# Shaping a nanobody against an archaeal NifU family protein

The surface this nanobody covers is largely helical, with acidic, polar and hydrophobic side chains bordered by loops that offer exposed backbone. It belongs to an archaeal NifU family SUF system FeS assembly protein. All structures and binding outcomes here are computed, not measured.

Target sequence: MSWTYNDEVMDRYQNPVKNGRMDNCDIKIDEASTTCGDKVVLYIKTNGNKIEDMRWEGDGCILSVVSTDLFCENSIGKEIRSIKETDDLAFVENFPVKISPGRINCVLLPLRAFRRGAKEK

Starting nanobody: QVQLVESGGGLVQAGGSLRLSCAASGRTSIIFYMGWFRQAPGKEREFVAAINYYGDSTYYADSVKGRFTISRDNAKNTVYLQMNSLKPEDTAVYYCAADRGFTVSRSDSEYDYWGQGTQVTVSS

Co-folded model of the target and the binder:
Amino acid sequence: MSWTYNDEVMDRYQNPVKNGRMDNCDIKIDEASTTCGDKVVLYIKTNGNKIEDMRWEGDGCILSVVSTDLFCENSIGKEIRSIKETDDLAFVENFPVKISPGRINCVLLPLRAFRRGAKEK
Amino acid sequence: QVQLVESGGGLVQAGGSLRLSCAASGRTSIIFYMGWFRQAPGKEREFVAAINYYGDSTYYADSVKGRFTISRDNAKNTVYLQMNSLKPEDTAVYYCAADRGFTVSRSDSEYDYWGQGTQVTVSS
């Protein structure tokens, strides 16, 4: 593993690119993790069945912040159904830092929020 | 923004081997999958192989399985395609591609970033 990815996790934590509300969103999702206590609000603007933009607000640990911001950025341009069908293990395994079993729920918070709250069409 | 540059193409006799490289630069931390596609003259671009970020999951088209190996070196931000037992039907322009999607795709429409391609010609 390149050490540059540890630096990028901390950089995204300090300078997230999709953090902030979206007043004119099509879908708003509130989600909290009962395991880690973190909360997220996702703001989603759609264009048909694809994500036009996604932003977030919330309180959380480094991993939930980094995961949520990455999730928002990478979802742009992707189909809602494809995102909802993402396997939890696949998402965690591509996260840019290795995740201990006790921290998996922090990483999965945005994916689970999206899967539970996003509607197609 | 992500830039991809392929290298290592050329002319090789049937049965021979060639190794392609794809150097990635820019905002590479958002890339979950890297892959290779190819396009022969008069044909549609087709999937060849893909690899996940950590390199522990690999995916191949049936036509190349057992002959081609995809790998990566994250210290160099480079993905490789080792092509063995080459056949004339492997002749194509080979493209490196990168995908921000959360699951691997074999469809070229799902890949966000593309290189300019490198020619591989296999003679009999």
């Amino acid at each position: 593993m390149s050490w540059t990815y540890n630096d990028e996790v901390m950089d995204r934590y300090q300078n997230p690119v999709k953090n902030g509300r979206m007043d004119n969103c099509d879908i708003k999702i509130d989600e909290a993790s009962t395991t880690c206590g973190d909360k997220v609000v996702l703001y989603i603007k759609t264009n048909g069945n694809k994500i036009e933009d996604m932003r977030w607000e919330g309180d959380g640990c480094i991993l939930s912040v980094v995961s949520t911001d990455l999730f928002c950025e990478n979802s742009i341009g992707k189909e809602i159904r494809s995102i909802k069908e993402t396997d939890d293990l696949a998402f965690v395994e591509n996260f840019p830092v290795k995740i201990s079993p006790g921290r998996i729920n922090c990483v999965l918070l945005p994916l689970r929020a999206f899967r539970r709250g996003a509607k197609e069409k | 923004q992500v830039q991809l540059v392929e290298s290592g193409g050329g002319l090789v006799q049937a049965g021979g081997s060639l190794r392609l490289s794809c150097a990635a630069s820019g905002r590479t931390s958002i890339i979950f999958y890297m892959g290779w596609f190819r396009q022969a003259p008069g044909k549609e671009r087709e999937f060849v192989a893909a690899i996940n970020y950590y390199g522990d999951s690999t995916y191949y088209a049936d036509s190349v399985k057992g002959r081609f190996t995809i790998s990566r070196d994250n210290a160099k931000n480079t993905v490789y395609l080792q092509m063995n037992s080459l056949k004339p039907e492997d002749t194509a322009v080979y493209y490196c591609a990168a995908d921000r999607g959360f699951t691997v795709s074999r469809s070229d429409s799902e890949y966000d970033y593309w290189g300019q391609g490198t020619q591989v010609t296999v003679s009999s």

Residues are numbered sequentially along each chain, without an antibody numbering scheme. Each round makes changes to the nanobody and compares the result with the incumbent, the best design so far.

## 1. Phe32Gln + Arg100Phe

Predicted affinity falls sharply with Phe32Gln + Arg100Phe, and the variant has no reliable binding pose. In the incumbent, Phe32 of CDR1 rests against target Leu70, Phe91 and Asn94, while Arg100 of CDR3 hydrogen-bonds to the backbone of target Glu73, Asn74 and Ile76. Glutamine is less hydrophobic and a phenyl ring cannot donate those bonds, so either change could be responsible.

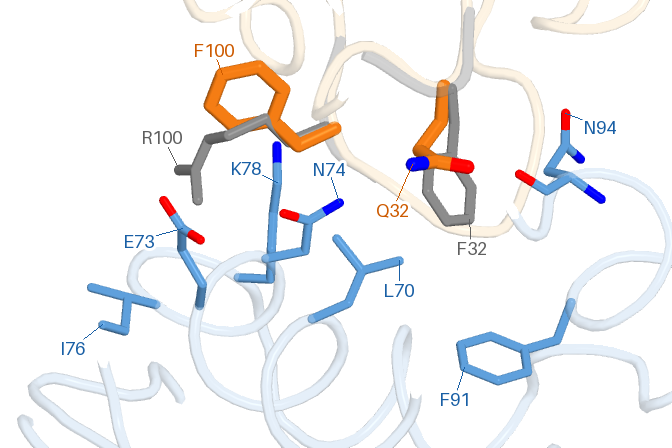
Phe32Gln + Arg100Phe, laid onto the earlier design's pose near target Leu70, Asn74 and Phe91, with old side chains gray, new ones orange and target residues blue. Each close-up shows one of several predicted models, with close polar atoms joined by dashes; only those that persist from model to model count as bonds in the text.

## 2. Asn52Thr + Arg100Tyr

Asn52Thr + Arg100Tyr is predicted to be very harmful, and the pose is again uncertain. Asn52 of CDR2 only grazes target Asn94, making Arg100 the likelier cause. Tyrosine's single hydroxyl probably cannot replace a guanidinium group that can reach several backbone carbonyls at once.

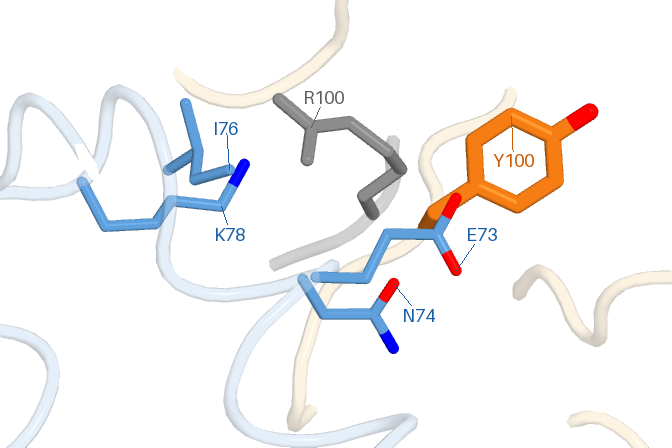
Arg100Tyr beside target Glu73, Asn74, Ile76 and Lys78.

## 3. Tyr53Arg + Tyr54Arg

Tyr53Arg + Tyr54Arg gives a better predicted binder. In CDR2, Arg53 keeps the backbone hydrogen bond to target Asn94, adds a salt bridge to Glu8 and packs against Asn94 and Pro96. Arg54 retains only packing against target Glu93, giving up the tyrosine's contacts with Asn94 and Lys98 and its bonds to the Phe95 and Val97 backbone.

Positive charge near two glutamates plausibly outweighs these losses and a few in CDR3. Both arginines enter the incumbent.

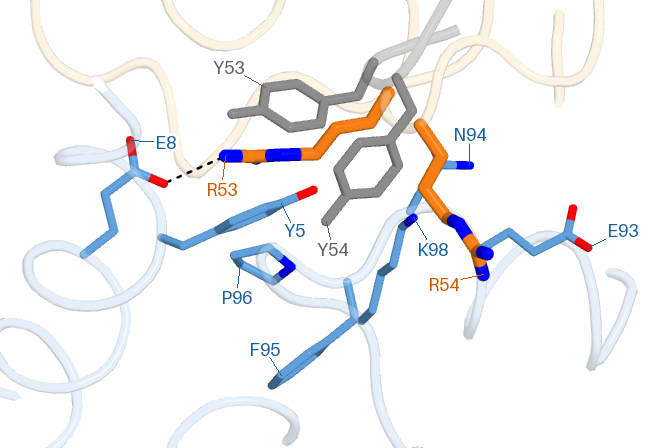
Tyr53Arg + Tyr54Arg with target Glu8, Glu93, Asn94 and Pro96.

## 4. Arg100Ser + Gly101Pro

With Arg100Ser + Gly101Pro, predicted affinity falls steeply and no dependable pose emerges. Serine is probably too short to reproduce Arg100's bonds to the backbone of target Asn74 and Ile76. Gly101 only brushes target Lys78, but proline could also distort CDR3.

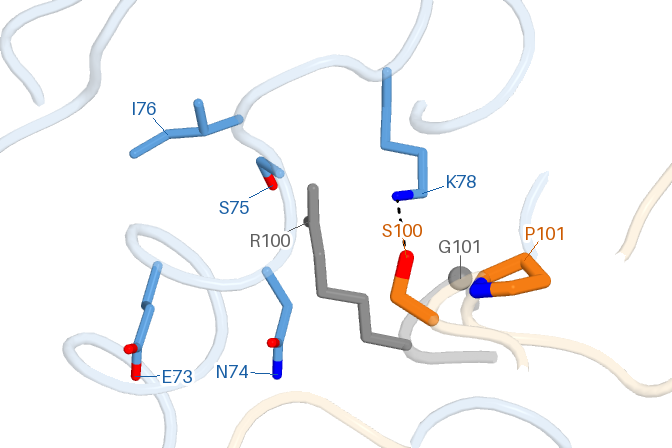
Arg100Ser + Gly101Pro near target Asn74, Ile76 and Lys78.

## 5. Ser29Arg + Phe32His

Ser29Arg + Phe32His makes a much poorer predicted binder. In CDR1, Arg29 still lies against target Glu8 and gains a salt bridge to Asp11. His32 stays on target Asn94 but trades packing against Leu70 and Phe91 for packing and a hydrogen bond at Asn74. The binder's Arg53 also loses its backbone bond to target Asn94. The new polar contacts apparently fail to repay what is displaced.

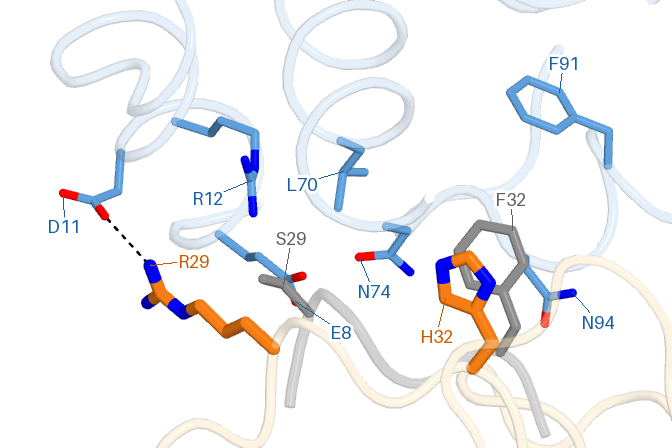
Ser29Arg + Phe32His with target Glu8, Asp11, Leu70 and Asn74.

## 6. Ile30Glu + Arg54Tyr

Ile30Glu + Arg54Tyr is predicted to be harmless but no real gain, so the incumbent stays. The restored Tyr54 packs against target Glu93 and Lys98 and bonds to the backbone from Phe95 to Val97. Glu30 keeps a backbone bond to target Asn74 but brings negative charge near Glu73, and the binder's Arg53 loses its salt bridge. Gains and losses may cancel.

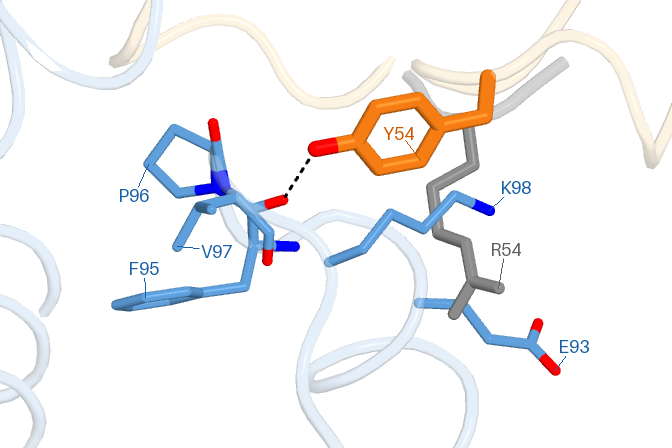
Arg54Tyr beside target Glu93, Phe95, Pro96, Val97 and Lys98.

## 7. Phe102Ile + Asp112Tyr

Predicted affinity falls a long way with Phe102Ile + Asp112Tyr, leaving the pose unresolved. Phe102 of CDR3 nestles among target Phe71, Asn74, Ser75, Ile83, Thr86 and Phe91, whereas Asp112, in the same loop, scarcely meets target Lys78. A smaller, branched isoleucine probably fills this pocket less well than a flat ring.

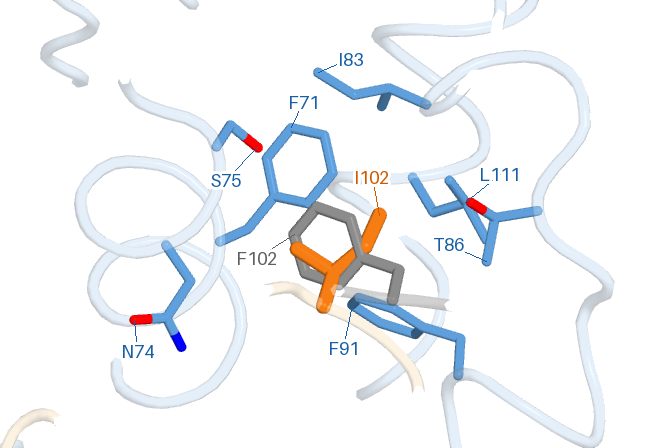
Phe102Ile among target Phe71, Ile83, Thr86 and Phe91.

## 8. Tyr33Gln + Gly101Tyr

Tyr33Gln + Gly101Tyr is predicted to be strongly harmful, with no trustworthy pose. Tyr33 of CDR1 hydrogen-bonds to target Asn94, which the shorter glutamine may not reach. Replacing Gly101 with a bulky ring could also disturb the loop between the binder's Arg100 and Phe102.

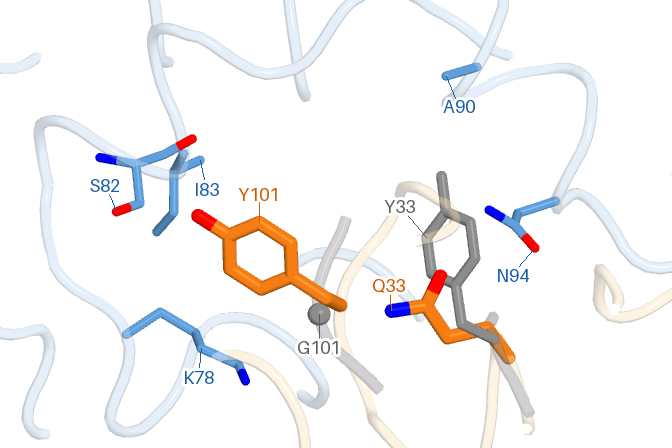
Tyr33Gln + Gly101Tyr near target Lys78, Ala90 and Asn94.

## 9. Arg27Tyr + Ser57Arg

Predicted affinity rises with Arg27Tyr + Ser57Arg. Arg27 of CDR1 forms a salt bridge with target Glu73 but sits near the like-charged Arg12. Neutral Tyr27 hydrogen-bonds to both and packs against Glu73. In CDR2, Ser57 hardly reaches target Glu93, whereas Arg57 lies along it and forms a salt bridge.

Each change appears to suit the local charges, although the binder's Phe32 leaves target Leu70. The pair is carried forward, with the credit undivided.

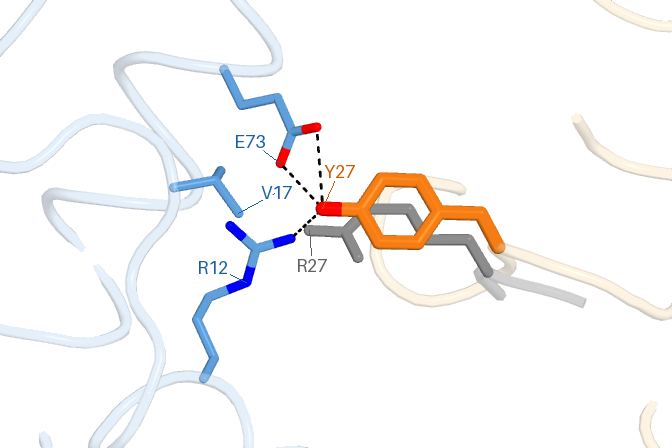
Arg27Tyr with target Arg12, Val17 and Glu73.

## 10. Arg53Gly + Phe102Tyr

Arg53Gly + Phe102Tyr yields a far poorer predicted binder that cannot be placed with confidence. Glycine removes the side chain that pairs with target Glu8 and packs against Asn94 and Pro96. Tyr102 adds a hydroxyl that the largely hydrophobic pocket may not accommodate. Either could explain the loss.

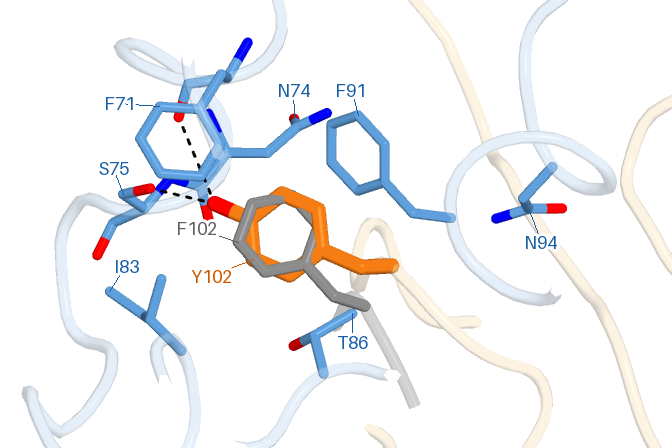
Phe102Tyr among target Phe71, Ser75, Ile83 and Phe91.

## 11. Ser29Arg + Arg57Ile

Ser29Arg + Arg57Ile is predicted to be harmful. Ser29 packs against target Glu8 and hydrogen-bonds to Arg12. Arg29 instead forms salt bridges with target Asp11 and Glu73, but crowds the positive Arg12, which also loses its bond to the binder's Tyr27. Ile57 still touches target Glu93 but cannot pair with its charge. Both variants containing Arg29 fare worse, suggesting that it suits this mixed-charge patch poorly.

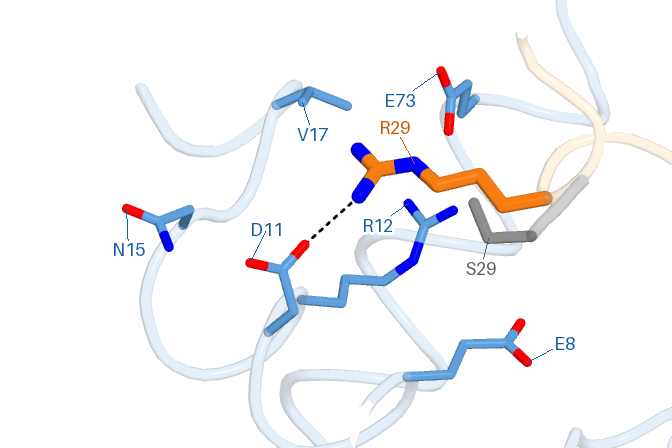
Ser29Arg near target Glu8, Asp11, Arg12 and Glu73.

## 12. Arg100Gln + Thr103Arg

Predicted affinity falls heavily with Arg100Gln + Thr103Arg, and no convincing pose remains. Thr103 of CDR3 makes only glancing contact with target Thr86. Glutamine can donate hydrogen bonds, but may lack the reach and charge that suit Arg100 to the backbone of target Glu73, Asn74 and Ile76.

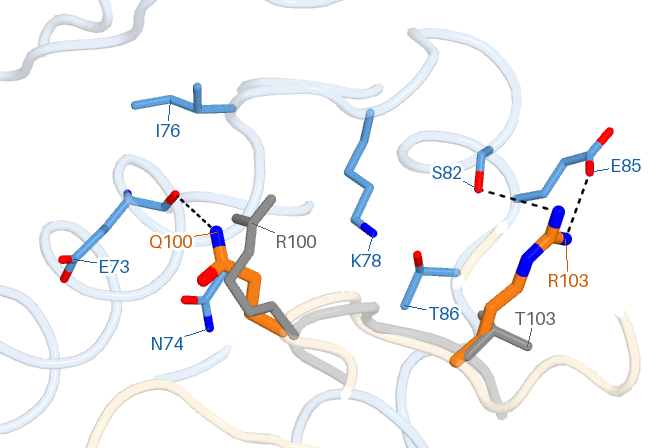
Arg100Gln + Thr103Arg near target Asn74, Ile76 and Thr86.

## 13. Phe32Met + Arg57Ser

Phe32Met + Arg57Ser leaves predicted affinity about level, and the incumbent stands. Met32 packs against target Asn94 as the phenylalanine does. Ser57 replaces the salt bridge to target Glu93 with a hydrogen bond. Meanwhile the binder's Arg54 gains a bond to the backbone of target Phe95 and packs against Pro96 and Val97, perhaps offsetting the lost charge pair.

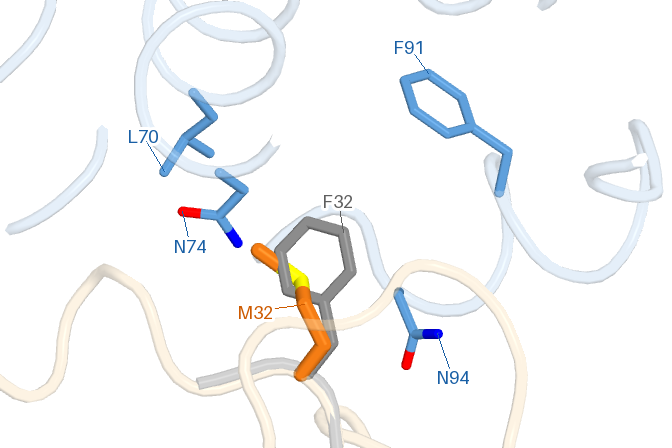
Phe32Met beside target Leu70, Asn74, Phe91 and Asn94.

## 14. Phe32Met + Asp56Glu

Phe32Met + Asp56Glu is predicted to be helpful and becomes the incumbent. Met32 again lies against target Asn94, and Arg54 makes the same gains as in round 13, this time with Arg57 retained. In CDR2, Glu56 remains near the like-charged target Glu93, just as the aspartate does. The contacts at the changed positions do not explain the improvement, so it may come indirectly through Arg54.

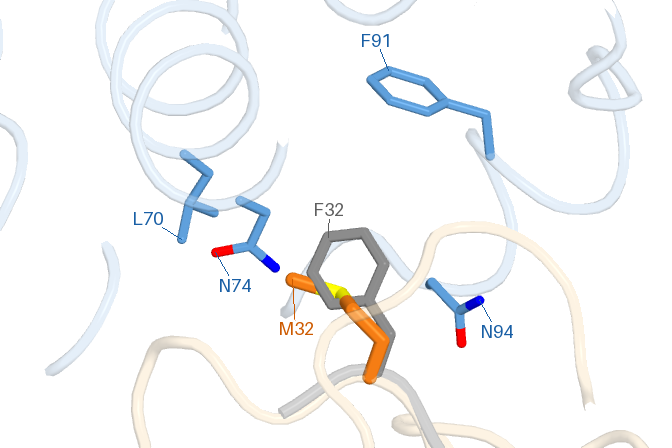
Phe32Met with target Leu70, Phe91 and Asn94.

## 15. Tyr33Phe + Phe102Gly

Tyr33Phe + Phe102Gly is a much poorer predicted binder, without a credible pose. Phe33 lacks the hydroxyl available to bond with target Asn94, and Gly102 has no side chain to place between target Phe71 and Phe91. The vacant pocket is probably the greater cost.

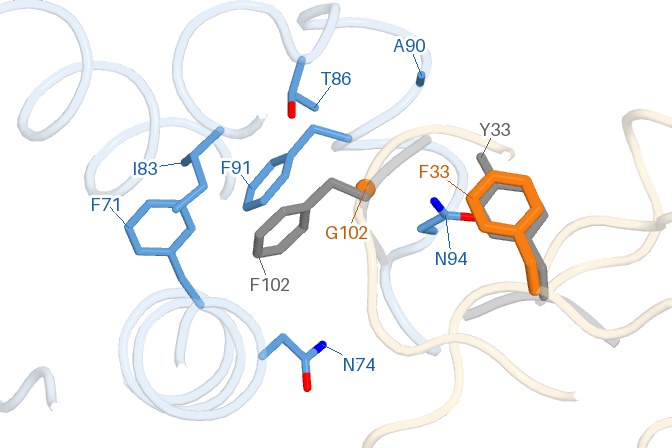
Tyr33Phe + Phe102Gly near target Phe71, Phe91 and Asn94.

## 16. Ile30Val + Phe102Asn

Ile30Val + Phe102Asn causes a large fall in predicted affinity. Val30 still packs against target Glu73 but loses both packing and the backbone bond at Asn74. Asn102 retains only target Phe91 from the pocket, and the binder's Arg100 loses its own backbone bond to target Asn74. A small polar amide appears to be a poor substitute for the ring.

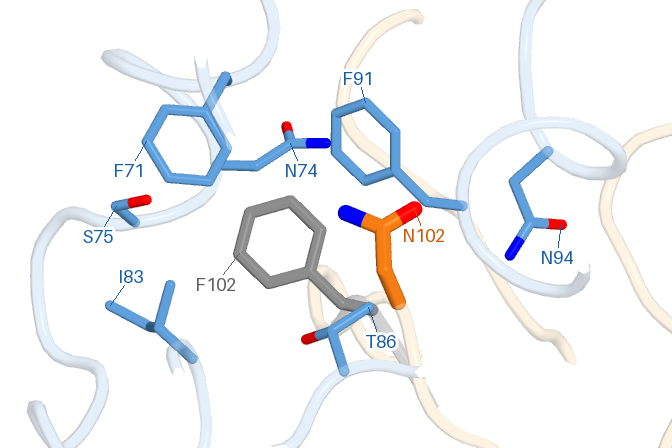
Phe102Asn among target Phe71, Asn74, Ile83 and Phe91.

## 17. Tyr33Met + Asp99Ile

Tyr33Met + Asp99Ile is predicted to be very harmful. Met33 only skims target Asn94, losing the tyrosine's hydrogen bond and packing. In CDR3, Asp99 has marginal contact with target Lys78, and Ile99 has no lasting contact at all. The binder's Phe102 also slips from target Ser75 and Ile83, and Arg100 loses a backbone bond to target Asn74, suggesting that the changes unsettle CDR3.

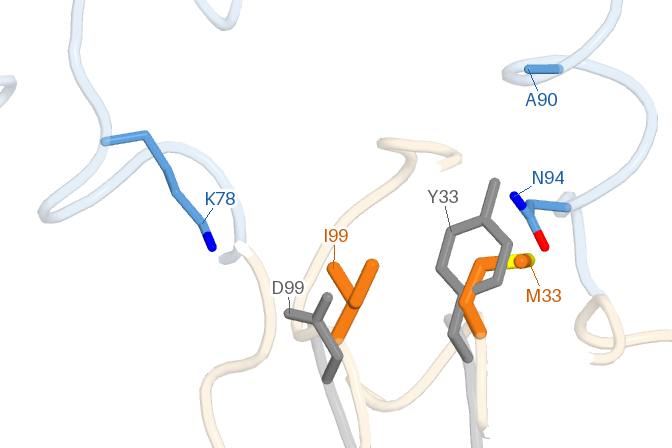
Tyr33Met + Asp99Ile near target Lys78, Ala90 and Asn94.

## What this target wants from a binder

The best design comes from round 14 and carries Arg27Tyr + Phe32Met + Tyr53Arg + Tyr54Arg + Asp56Glu + Ser57Arg. It is a far better predicted binder than the start, with a confidently modelled interface.

Final nanobody: QVQLVESGGGLVQAGGSLRLSCAASGYTSIIMYMGWFRQAPGKEREFVAAINRRGERTYYADSVKGRFTISRDNAKNTVYLQMNSLKPEDTAVYYCAADRGFTVSRSDSEYDYWGQGTQVTVSS

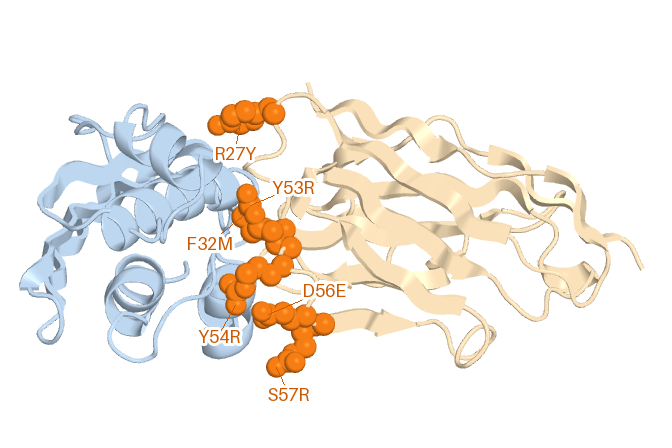
The whole final complex, with the target pale blue, the binder pale orange and side chains that differ from the start as orange spheres.

Because every change comes paired with another, these preferences are inferences. The predictions favor keeping binder Phe102 in the pocket lined by target Phe71, Ile83 and Phe91, Arg100 against the backbone of target Asn74 and Ile76, and Tyr33 on target Asn94. Every variant replacing one of these fares far worse.

In CDR2, the predictions favor arginine at 53, facing target Glu8, and at 57, facing Glu93, though the evidence at 57 is weaker. Position 54 accepts arginine or tyrosine, both able to bond to the target's loop backbone. In CDR1, they favor neutral, hydrogen-bonding Tyr27 and Ser29 beside target Arg12, and methionine or phenylalanine at 32.

The predictions argue against arginine at binder position 29, polar residues at 32 and replacing Gly101. They also discourage trading the contacts of Tyr33, Arg100 or Phe102 for new ones elsewhere.